# Mutational analysis of a minibinder against Rpo8

The target was DNA-directed RNA polymerase subunit Rpo8 from Desulfurococcaceae.

Target sequence: MSIQLECVINGVEDLRMPKVYRVHASCGEVQLDVELHNEVIPKAMLTGKNMRVEVSREKEKCMQHYFCGQGYVVSVGKAGENQRVVISLHGFLVVLKTPSQLGLNPMDQVFIGADFE

Starting binder sequence: NNKEVEKAGIKIVLEDGELKIMPAGSKEPPENPPSKQEEKMILEKLEEYFPDDKEIQETIEVLEEVIELM

Modelled complex:
Amino acid sequence: MSIQLECVINGVEDLRMPKVYRVHASCGEVQLDVELHNEVIPKAMLTGKNMRVEVSREKEKCMQHYFCGQGYVVSVGKAGENQRVVISLHGFLVVLKTPSQLGLNPMDQVFIGADFE
Amino acid sequence: NNKEVEKAGIKIVLEDGELKIMPAGSKEPPENPPSKQEEKMILEKLEEYFPDDKEIQETIEVLEEVIELM
């Protein structure tokens, strides 16, 4: 399985945890939030406002991206008409809201690949 | 002390002192289970990010139990 998202960044907010920020993005019908560390992905890299994200079960696909995080699914639920999936990358959350069924279950291992333009 | 709990799509099995956390309906835990530190980070962020969300609260309760058993 591979989910490929072409995203436009709508906002960036600092979090309480030092040097951590949350990106809000729209990827067609998918809404995406991603928490990133400024020392891993400096905020200056987001100036172009475009972000490509791939959610896959294959490490090798993920490794082809500028950023690759190994994670697991924390929760799969509903947010209105959408499915909401919460993924943890070693404690940093990725939240997807999508009208589609992604076929993900809690505790599934996933890889989040990301490129910034 | 053996224990098995299933909630929010997650199954917790404590068997002869060994803790296993897996998808509900699975018999095998993942190869790289999250650490206690990671679980604590997630719990804090879920409480902050999704206050009063009923489905997330069920996940929080499972994670609290996982952390207690670790």
């Amino acid at each position: 399985m591979s989910i490929q998202l072409e995203c436009v960044i709508n906002g960036v907010e600092d979090l309480r945890m030092p040097k951590v920020y949350r990106v809000h993005a729209s990827c067609g019908e998918v809404q995406l939030d991603v928490e990133l560390h400024n020392e891993v992905i400096p905020k200056a890299m987001l100036t172009g406002k475009n972000m490509r994200v791939e959610v896959s079960r294959e490490k090798e696909k993920c490794m082809q991206h500028y950023f690759c995080g190994q994670g697991y699914v924390v929760s799969v639920g509903k947010a209105g008409e959408n499915q909401r999936v919460v993924i943890s990358l070693h404690g940093f959350l990725v939240v997807l809201k999508t009208p589609s069924q992604l076929g993900l279950n809690p505790m599934d291992q996933v890889f989040i690949g990301a490129d910034f333009e | 002390n053996n224990k098995e709990v299933e909630k929010a799509g997650i199954k917790i099995v404590l068997e002869d002192g060994e803790l296993k956390i897996m998808p509900a309906g699975s018999k095998e835990p993942p190869e790289n289970p999250p650490s206690k530190q990671e679980e604590k980070m997630i719990l804090e962020k879920l409480e902050e990010y999704f206050p009063d969300d009923k489905e997330i609260q069920e996940t929080i309760e499972v994670l609290e139990e996982v952390i207690e058993l670790m």

All structures and outcomes described here were computed rather than measured, and real binding may differ.

## 1. Position 32

Mutating asparagine 32 to serine, in a binder loop, weakened predicted binding relative to the starting design, which served as the reference. Asn32 had only grazed the target's Gln70 and Gln109, yet the shorter serine left no reliably modelled complex. Such faint contacts did not explain the loss.

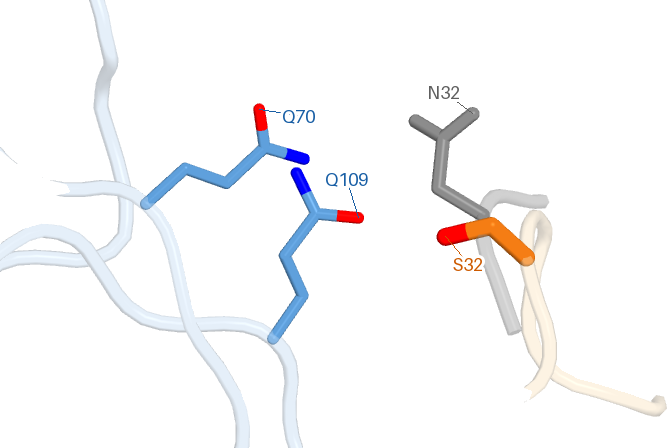
Asparagine 32 to serine, with the old side chain gray, the new one orange, and target Gln70 and Gln109 blue. Throughout, dashed lines are the polar contacts of just the one model drawn; some don't hold up in repeat predictions, and the text doesn't count them.

## 2. Position 59

The calculation disfavored threonine 59 to isoleucine in the binder's second helix. Thr59 had lightly touched target Val74 and Ser75, and the candidate could not be placed with certainty. The larger, wholly nonpolar side chain may have suited this margin poorly.

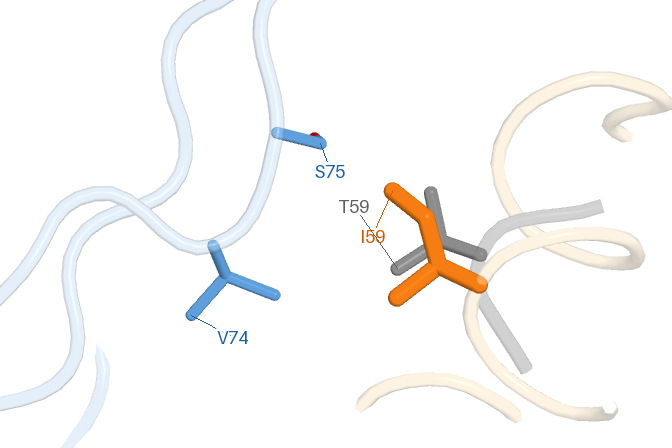
Threonine 59 to isoleucine beside target Val74 and Ser75.

## 3. Positions 22, 49 and 64

Combining methionine 22 to tyrosine (third strand), tyrosine 49 to histidine (first helix) and glutamate 64 to lysine (second helix) gave weaker predicted binding. Of the original binder residues, only Tyr49 had been substantially engaged, lying against target Arg22, Asp33 and Val95 and hydrogen bonding to Asp33. Histidine's shorter reach was a plausible cause, but it was not tested alone and no dependable structure emerged.

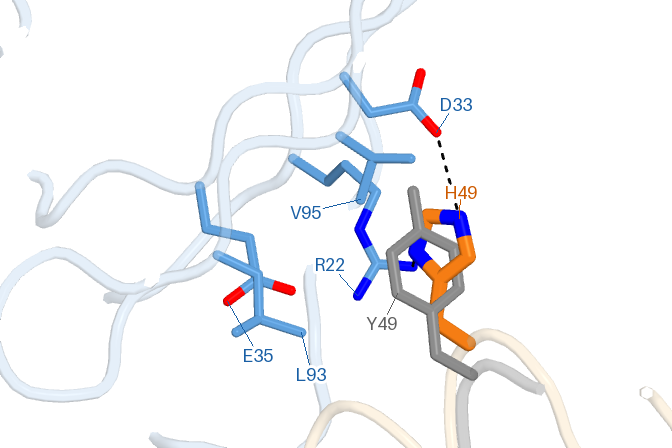
Tyrosine 49 to histidine among target Arg22, Asp33, Glu35, Leu93 and Val95.

## 4. Position 38

Predicted binding was weaker with glutamate 38 to asparagine in the first helix. The binder's Glu38 had rested against target His90 and formed hydrogen bonds to Ser88 and the backbone of His90 and Gly91. A shorter, neutral amide probably could not reproduce this network, and the candidate's placement was uncertain.

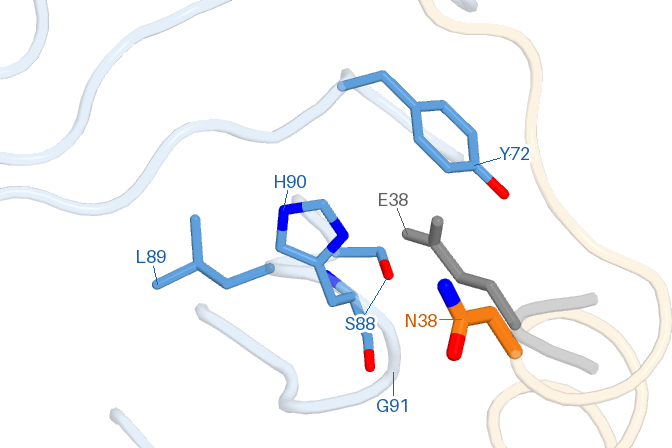
Glutamate 38 to asparagine near target Ser88, His90 and Gly91.

## 5. Positions 31, 47 and 48

This candidate carried glutamate 31 to aspartate in a loop, with glutamate 47 to lysine and glutamate 48 to alanine in the first helix. Predicted binding was essentially unchanged, and the starting design remained the reference. Binder positions 31 and 47 made no persistent contact before or after, while Ala48 gave up only a marginal contact with target Arg16, consistent with these glutamates contributing little.

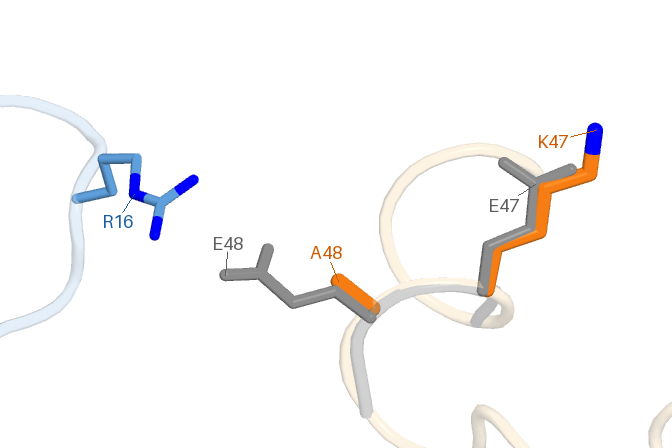
Glutamate 48 to alanine and glutamate 47 to lysine, with target Arg16.

## 6. Position 50

Phenylalanine 50 to tyrosine, in the loop after the first helix, strengthened predicted binding, and this candidate became the reference. Phe50 had packed against target Arg84, Val86 and Val95, whereas Tyr50 kept only Arg84. The binder's Tyr49 gained a hydrogen bond to target Glu35 but stopped packing against Arg22, and binder Met41 lost contact with target Met17. The added hydroxyl may have helped indirectly, by shifting the ring and letting its neighbor find a better polar partner.

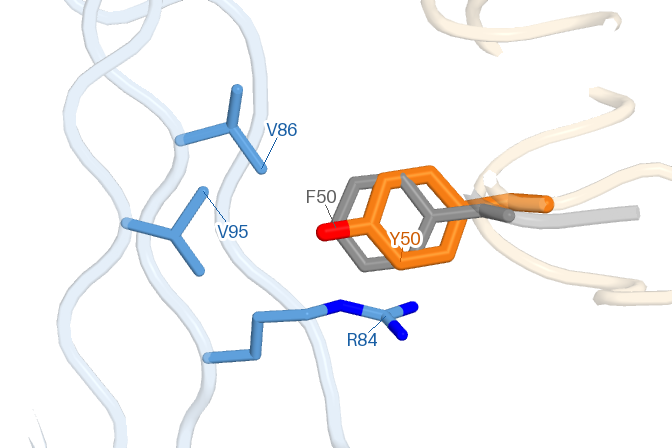
Phenylalanine 50 to tyrosine beside target Arg84, Val86 and Val95.

## 7. Positions 10, 47 and 48

Isoleucine 10 to methionine, glutamate 47 to lysine and glutamate 48 to aspartate were together strongly disfavored by the calculation, and no credible complex was obtained. In the reference, Ile10 on the binder's second strand lay against target Pro106 and Met107, binder Glu48 formed a salt bridge with target Arg16, and position 47 had no lasting partner. Replacing a branched side chain with flexible methionine may have loosened the hydrophobic contact, although that mutation was not isolated.

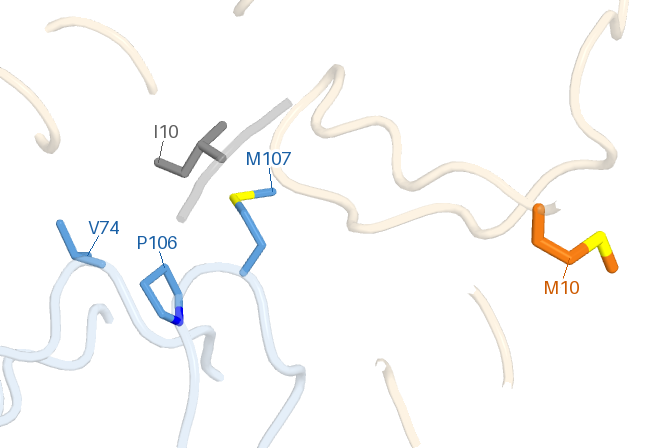
Isoleucine 10 to methionine, overlaid on the reference's pose, with target Val74, Pro106 and Met107.

## 8. Positions 39, 47 and 48

Glutamate 39 to phenylalanine, glutamate 47 to lysine and glutamate 48 to aspartate, all in the first helix, made predicted binding much stronger. All three were carried into the new reference.

Binder position 39 exchanged a hydrogen bond to target Tyr72 for packing against Met107, whose sulfur-containing side chain is a good partner for an aromatic ring. Asp48 preserved the salt bridge to target Arg16, Lys47 remained unengaged, and binder Tyr49 gained packing against target Glu35. Since candidate 7 shared the mutations at 47 and 48, Phe39 was a plausible contributor, but the gain could be assigned only to the set.

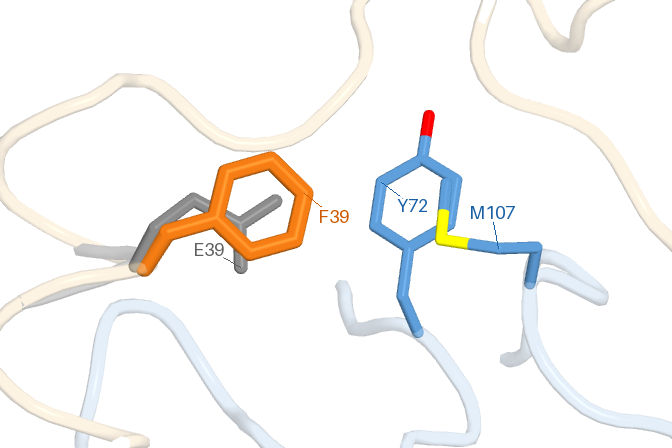
Glutamate 39 to phenylalanine with target Tyr72 and Met107.

## 9. Positions 23, 31 and 41

With proline 23 to leucine, glutamate 31 to glutamine and methionine 41 to leucine, predicted binding was much weaker. Binder position 31 kept its backbone hydrogen bond to target Tyr72, and position 41, in the first helix, still met target Gly91. On the third strand, however, Leu23 contacted target Asn105 and Pro106 where proline had covered Met107.

Binder Ile10 also left Met107, although Pro34 gained contact with it, and binder Lys45 lost its packing against target Glu35. Disturbed packing of the strands was one possible explanation.

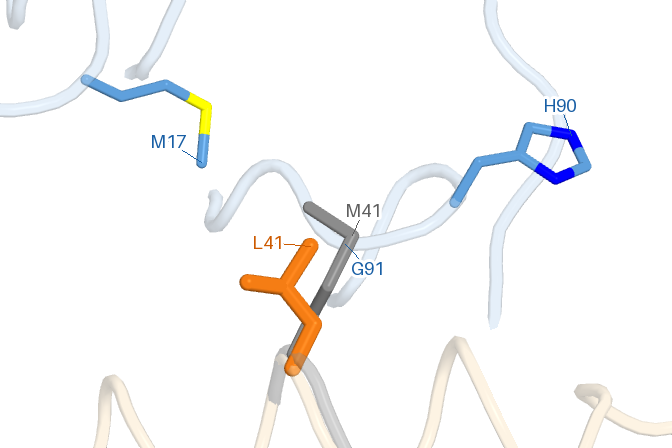
Methionine 41 to leucine near target Met17, His90 and Gly91.

## 10. Positions 33, 38 and 41

Proline 33 to valine, glutamate 38 to histidine and methionine 41 to tyrosine produced a candidate that the calculation heavily disfavored and could not position reliably. The binder's loop residue Pro33 had merely brushed target Tyr72, whereas Glu38 and Met41 both met the target loop containing Gly91. Two rings may have crowded that loop, and removing the carboxylate probably cost hydrogen bonds, as inferred for candidate 4.

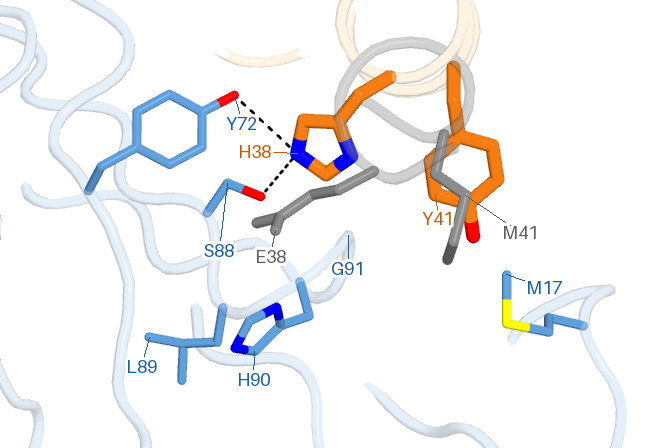
Glutamate 38 to histidine and methionine 41 to tyrosine, with target Met17, Ser88, His90 and Gly91.

## 11. Position 13

Valine 13 to lysine, on the binder's second strand, made no appreciable difference to predicted binding and was not retained. Neither residue had a stable contact with the target, which probably explained why the added charge was tolerated.

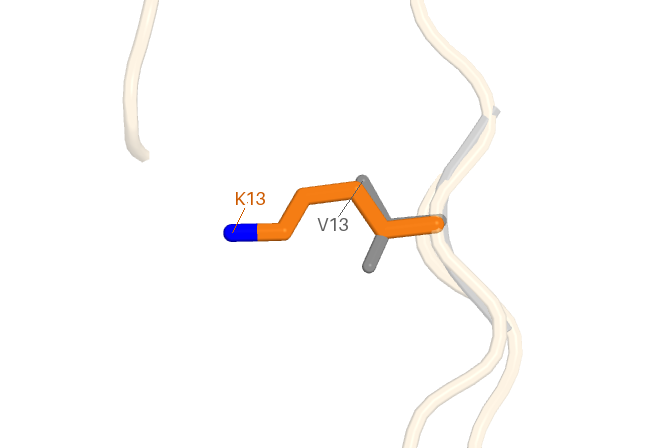
Valine 13 to lysine, with no target residue near enough to be drawn.

## 12. Positions 13 and 50

When valine 13 to lysine was paired with tyrosine 50 to phenylalanine, predicted binding weakened. The former had been neutral alone, which implicated the reversion. Tyr50 only skimmed target Arg84 and Val95 in this reference, and Phe50 restored packing against both and Val86. However, binder Tyr49 lost its hydrogen bonds to target Arg22 and Glu35. As in candidate 6, the polar contacts of Tyr49 appeared to matter more than extra packing at position 50.

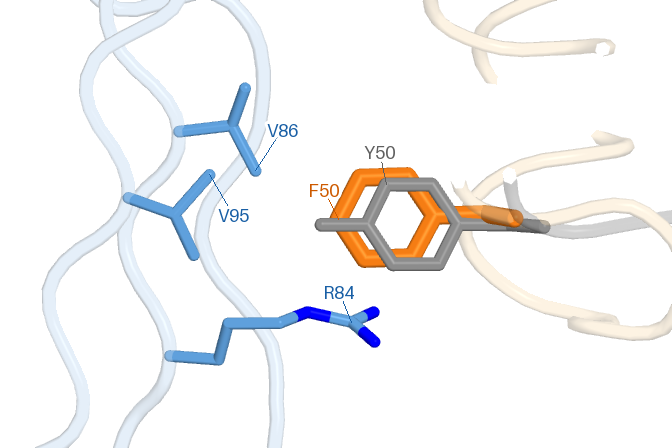
Tyrosine 50 to phenylalanine beside target Arg84, Val86 and Val95.

## 13. Positions 39, 47 and 50

A candidate bearing phenylalanine 39 to tyrosine, lysine 47 to glutamate and tyrosine 50 to phenylalanine showed far weaker predicted binding. The more polar Tyr39 scarcely reached target Met107, while position 47 stayed out of contact. Phe50 again packed more broadly, and binder Tyr49 traded its hydrogen bond with target Arg22 for one with Asp33. Binder Glu38 also lost its bond to the backbone of target Gly91. The penalty exceeded that of candidate 12, suggesting a cost beyond the reversion at 50.

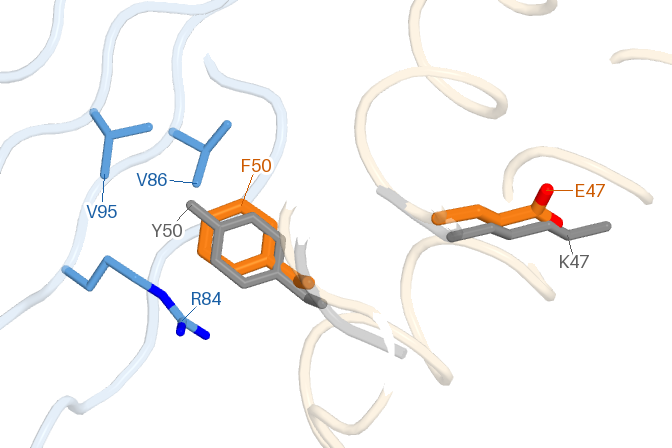
Tyrosine 50 to phenylalanine and lysine 47 to glutamate, with target Arg84, Val86 and Val95.

## 14. Positions 38, 55 and 56

Glutamate 38 to alanine, glutamate 55 to glutamine and isoleucine 56 to alanine sharply weakened predicted binding and left the complex unresolved. In the binder's second helix, Glu55 had lain against target Gly77 and Lys78, hydrogen bonding to the latter's backbone, and Ile56 had leaned on target Arg84. Alanine could supply neither that bulk nor the side-chain hydrogen bonds of binder Glu38, so two separate attachments were probably compromised.

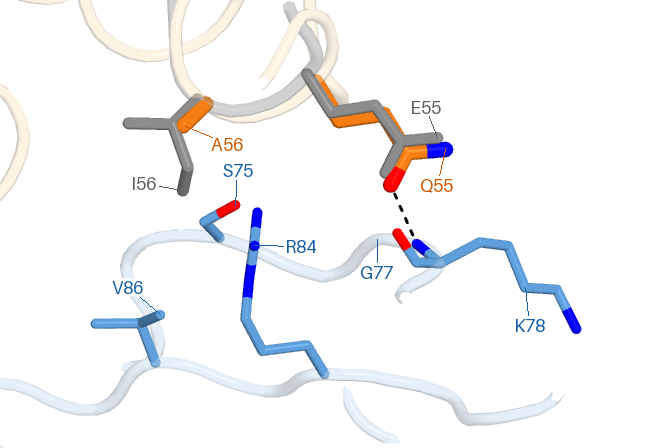
Glutamate 55 to glutamine and isoleucine 56 to alanine near target Gly77, Lys78 and Arg84.

## 15. Positions 29 and 63

Proline 29 to alanine in a loop, together with leucine 63 to isoleucine in the second helix, was favored by the calculation, and the candidate became the reference. Binder position 29 had no regular partner in either form, and position 63 remained in slight contact with target Val74. Binder Phe39 even ceased to pack closely against target Met107. The contacts did not account for the improvement.

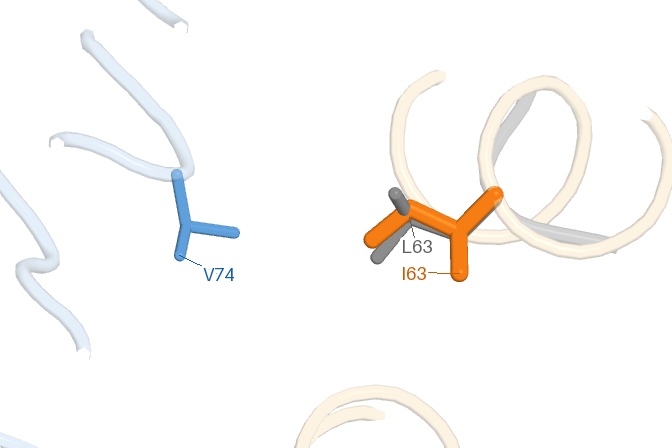
Leucine 63 to isoleucine beside target Val74.

## 16. Positions 8, 50 and 55

After mutation of alanine 8 to valine, tyrosine 50 to glutamine and glutamate 55 to leucine, predicted binding was much weaker. The binder's loop residue Ala8 had grazed target Pro106, but Val8 lay against Ser75 and Gly77 and made a backbone hydrogen bond with Val76. Gln50 left target Arg84 for a hydrogen bond to Lys97, while Leu55 packed more widely but lost the bond to target Lys78.

Binder Ile10 and Pro23 both came away from target Met107. The binder appeared to have shifted, with the new contacts failing to compensate for the old.

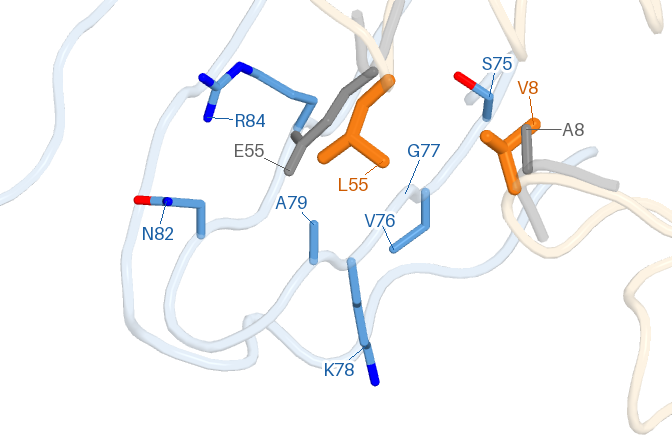
Glutamate 55 to leucine and alanine 8 to valine, with the old binder overlaid on the new pose near target Ser75, Val76, Gly77, Lys78 and Arg84.

## 17. Positions 23, 39 and 45

The combination of proline 23 to lysine, phenylalanine 39 to tyrosine and lysine 45 to leucine was strongly disfavored by the calculation, with no trustworthy bound arrangement. Lys45, in the binder's first helix, had formed a salt bridge with target Glu35, packed against Leu93 and hydrogen bonded to the Gly91 backbone. Leucine could replace neither polar interaction. The other mutations added charge or polarity near target Met107 and may also have contributed.

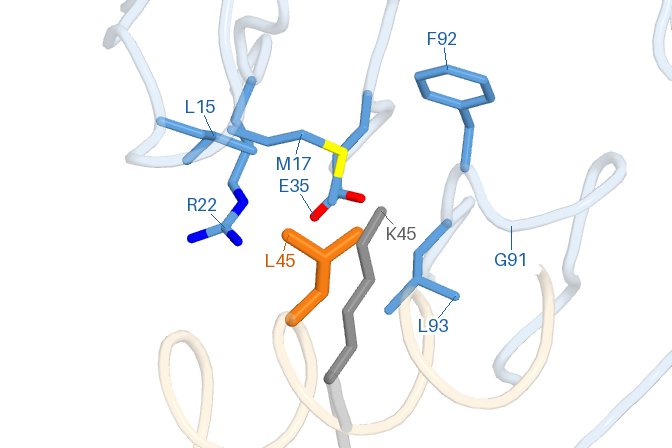
Lysine 45 to leucine among target Glu35, Gly91 and Leu93.

## 18. Positions 21, 23 and 42

Isoleucine 21 to aspartate, proline 23 to isoleucine and isoleucine 42 to phenylalanine greatly weakened predicted binding, so the reference was retained. Ile21 and Pro23 on the binder's third strand had covered target Met107, and Ile42 in the first helix had fitted against target Val74 and Ser88. A charge beside methionine and an oversized ring were both plausible liabilities, but the uncertain structure could not distinguish them.

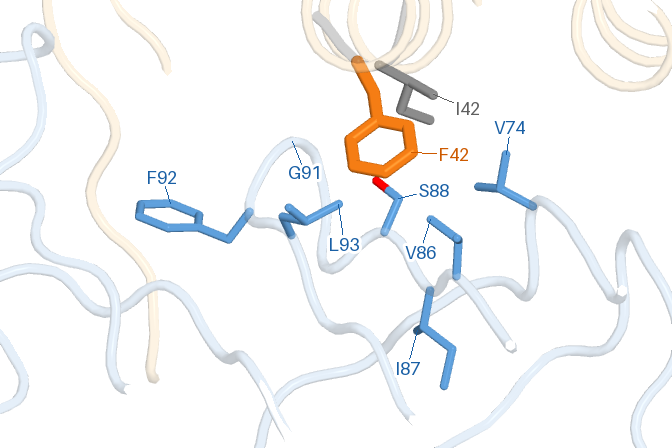
Isoleucine 42 to phenylalanine near target Val74, Val86, Ser88 and Leu93.

## The best design and the preferences of Rpo8

Candidate 15 was the best design, with much stronger predicted binding than the start. It differed by Ala29, Phe39, Lys47, Asp48, Tyr50 and Ile63.

Final binder sequence: NNKEVEKAGIKIVLEDGELKIMPAGSKEAPENPPSKQEFKMILEKLKDYYPDDKEIQETIEVIEEVIELM

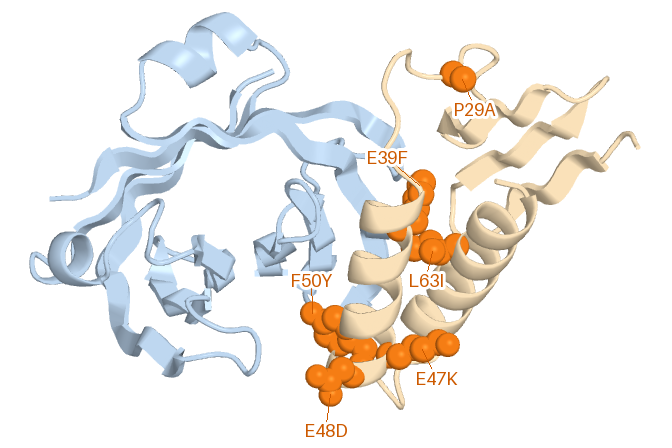
The final complex, with the target pale blue, the binder pale orange and side chains that differ from the start as orange spheres.

The predictions favored a binder with nonpolar Ile10, Ile21 and Pro23 around target Met107, aliphatic Ile42 against target Val74, and loop prolines 30 and 34 beside target Tyr72. They also favored precise polar partners: glutamate at binder position 38 for target Ser88 and the His90–Gly91 backbone, lysine at 45 for target Glu35, an acid at 48 for target Arg16, and tyrosine at 49 for target Arg22 and Glu35. Binder Tyr50, Asp53 and Ile56 surrounded target Arg84, while binder Glu55 reached the backbone of target Lys78. Tyrosine was preferred to phenylalanine at 50, whereas phenylalanine at 39 was favored only as part of a set.

The calculation disfavored serine at binder position 32, asparagine at 38 and isoleucine at 59 individually. With less certainty about each residue's share, it also argued against disturbing the strand residues around target Met107, replacing binder Lys45 or Tyr49, or enlarging Ile42, even where a candidate gained contacts elsewhere.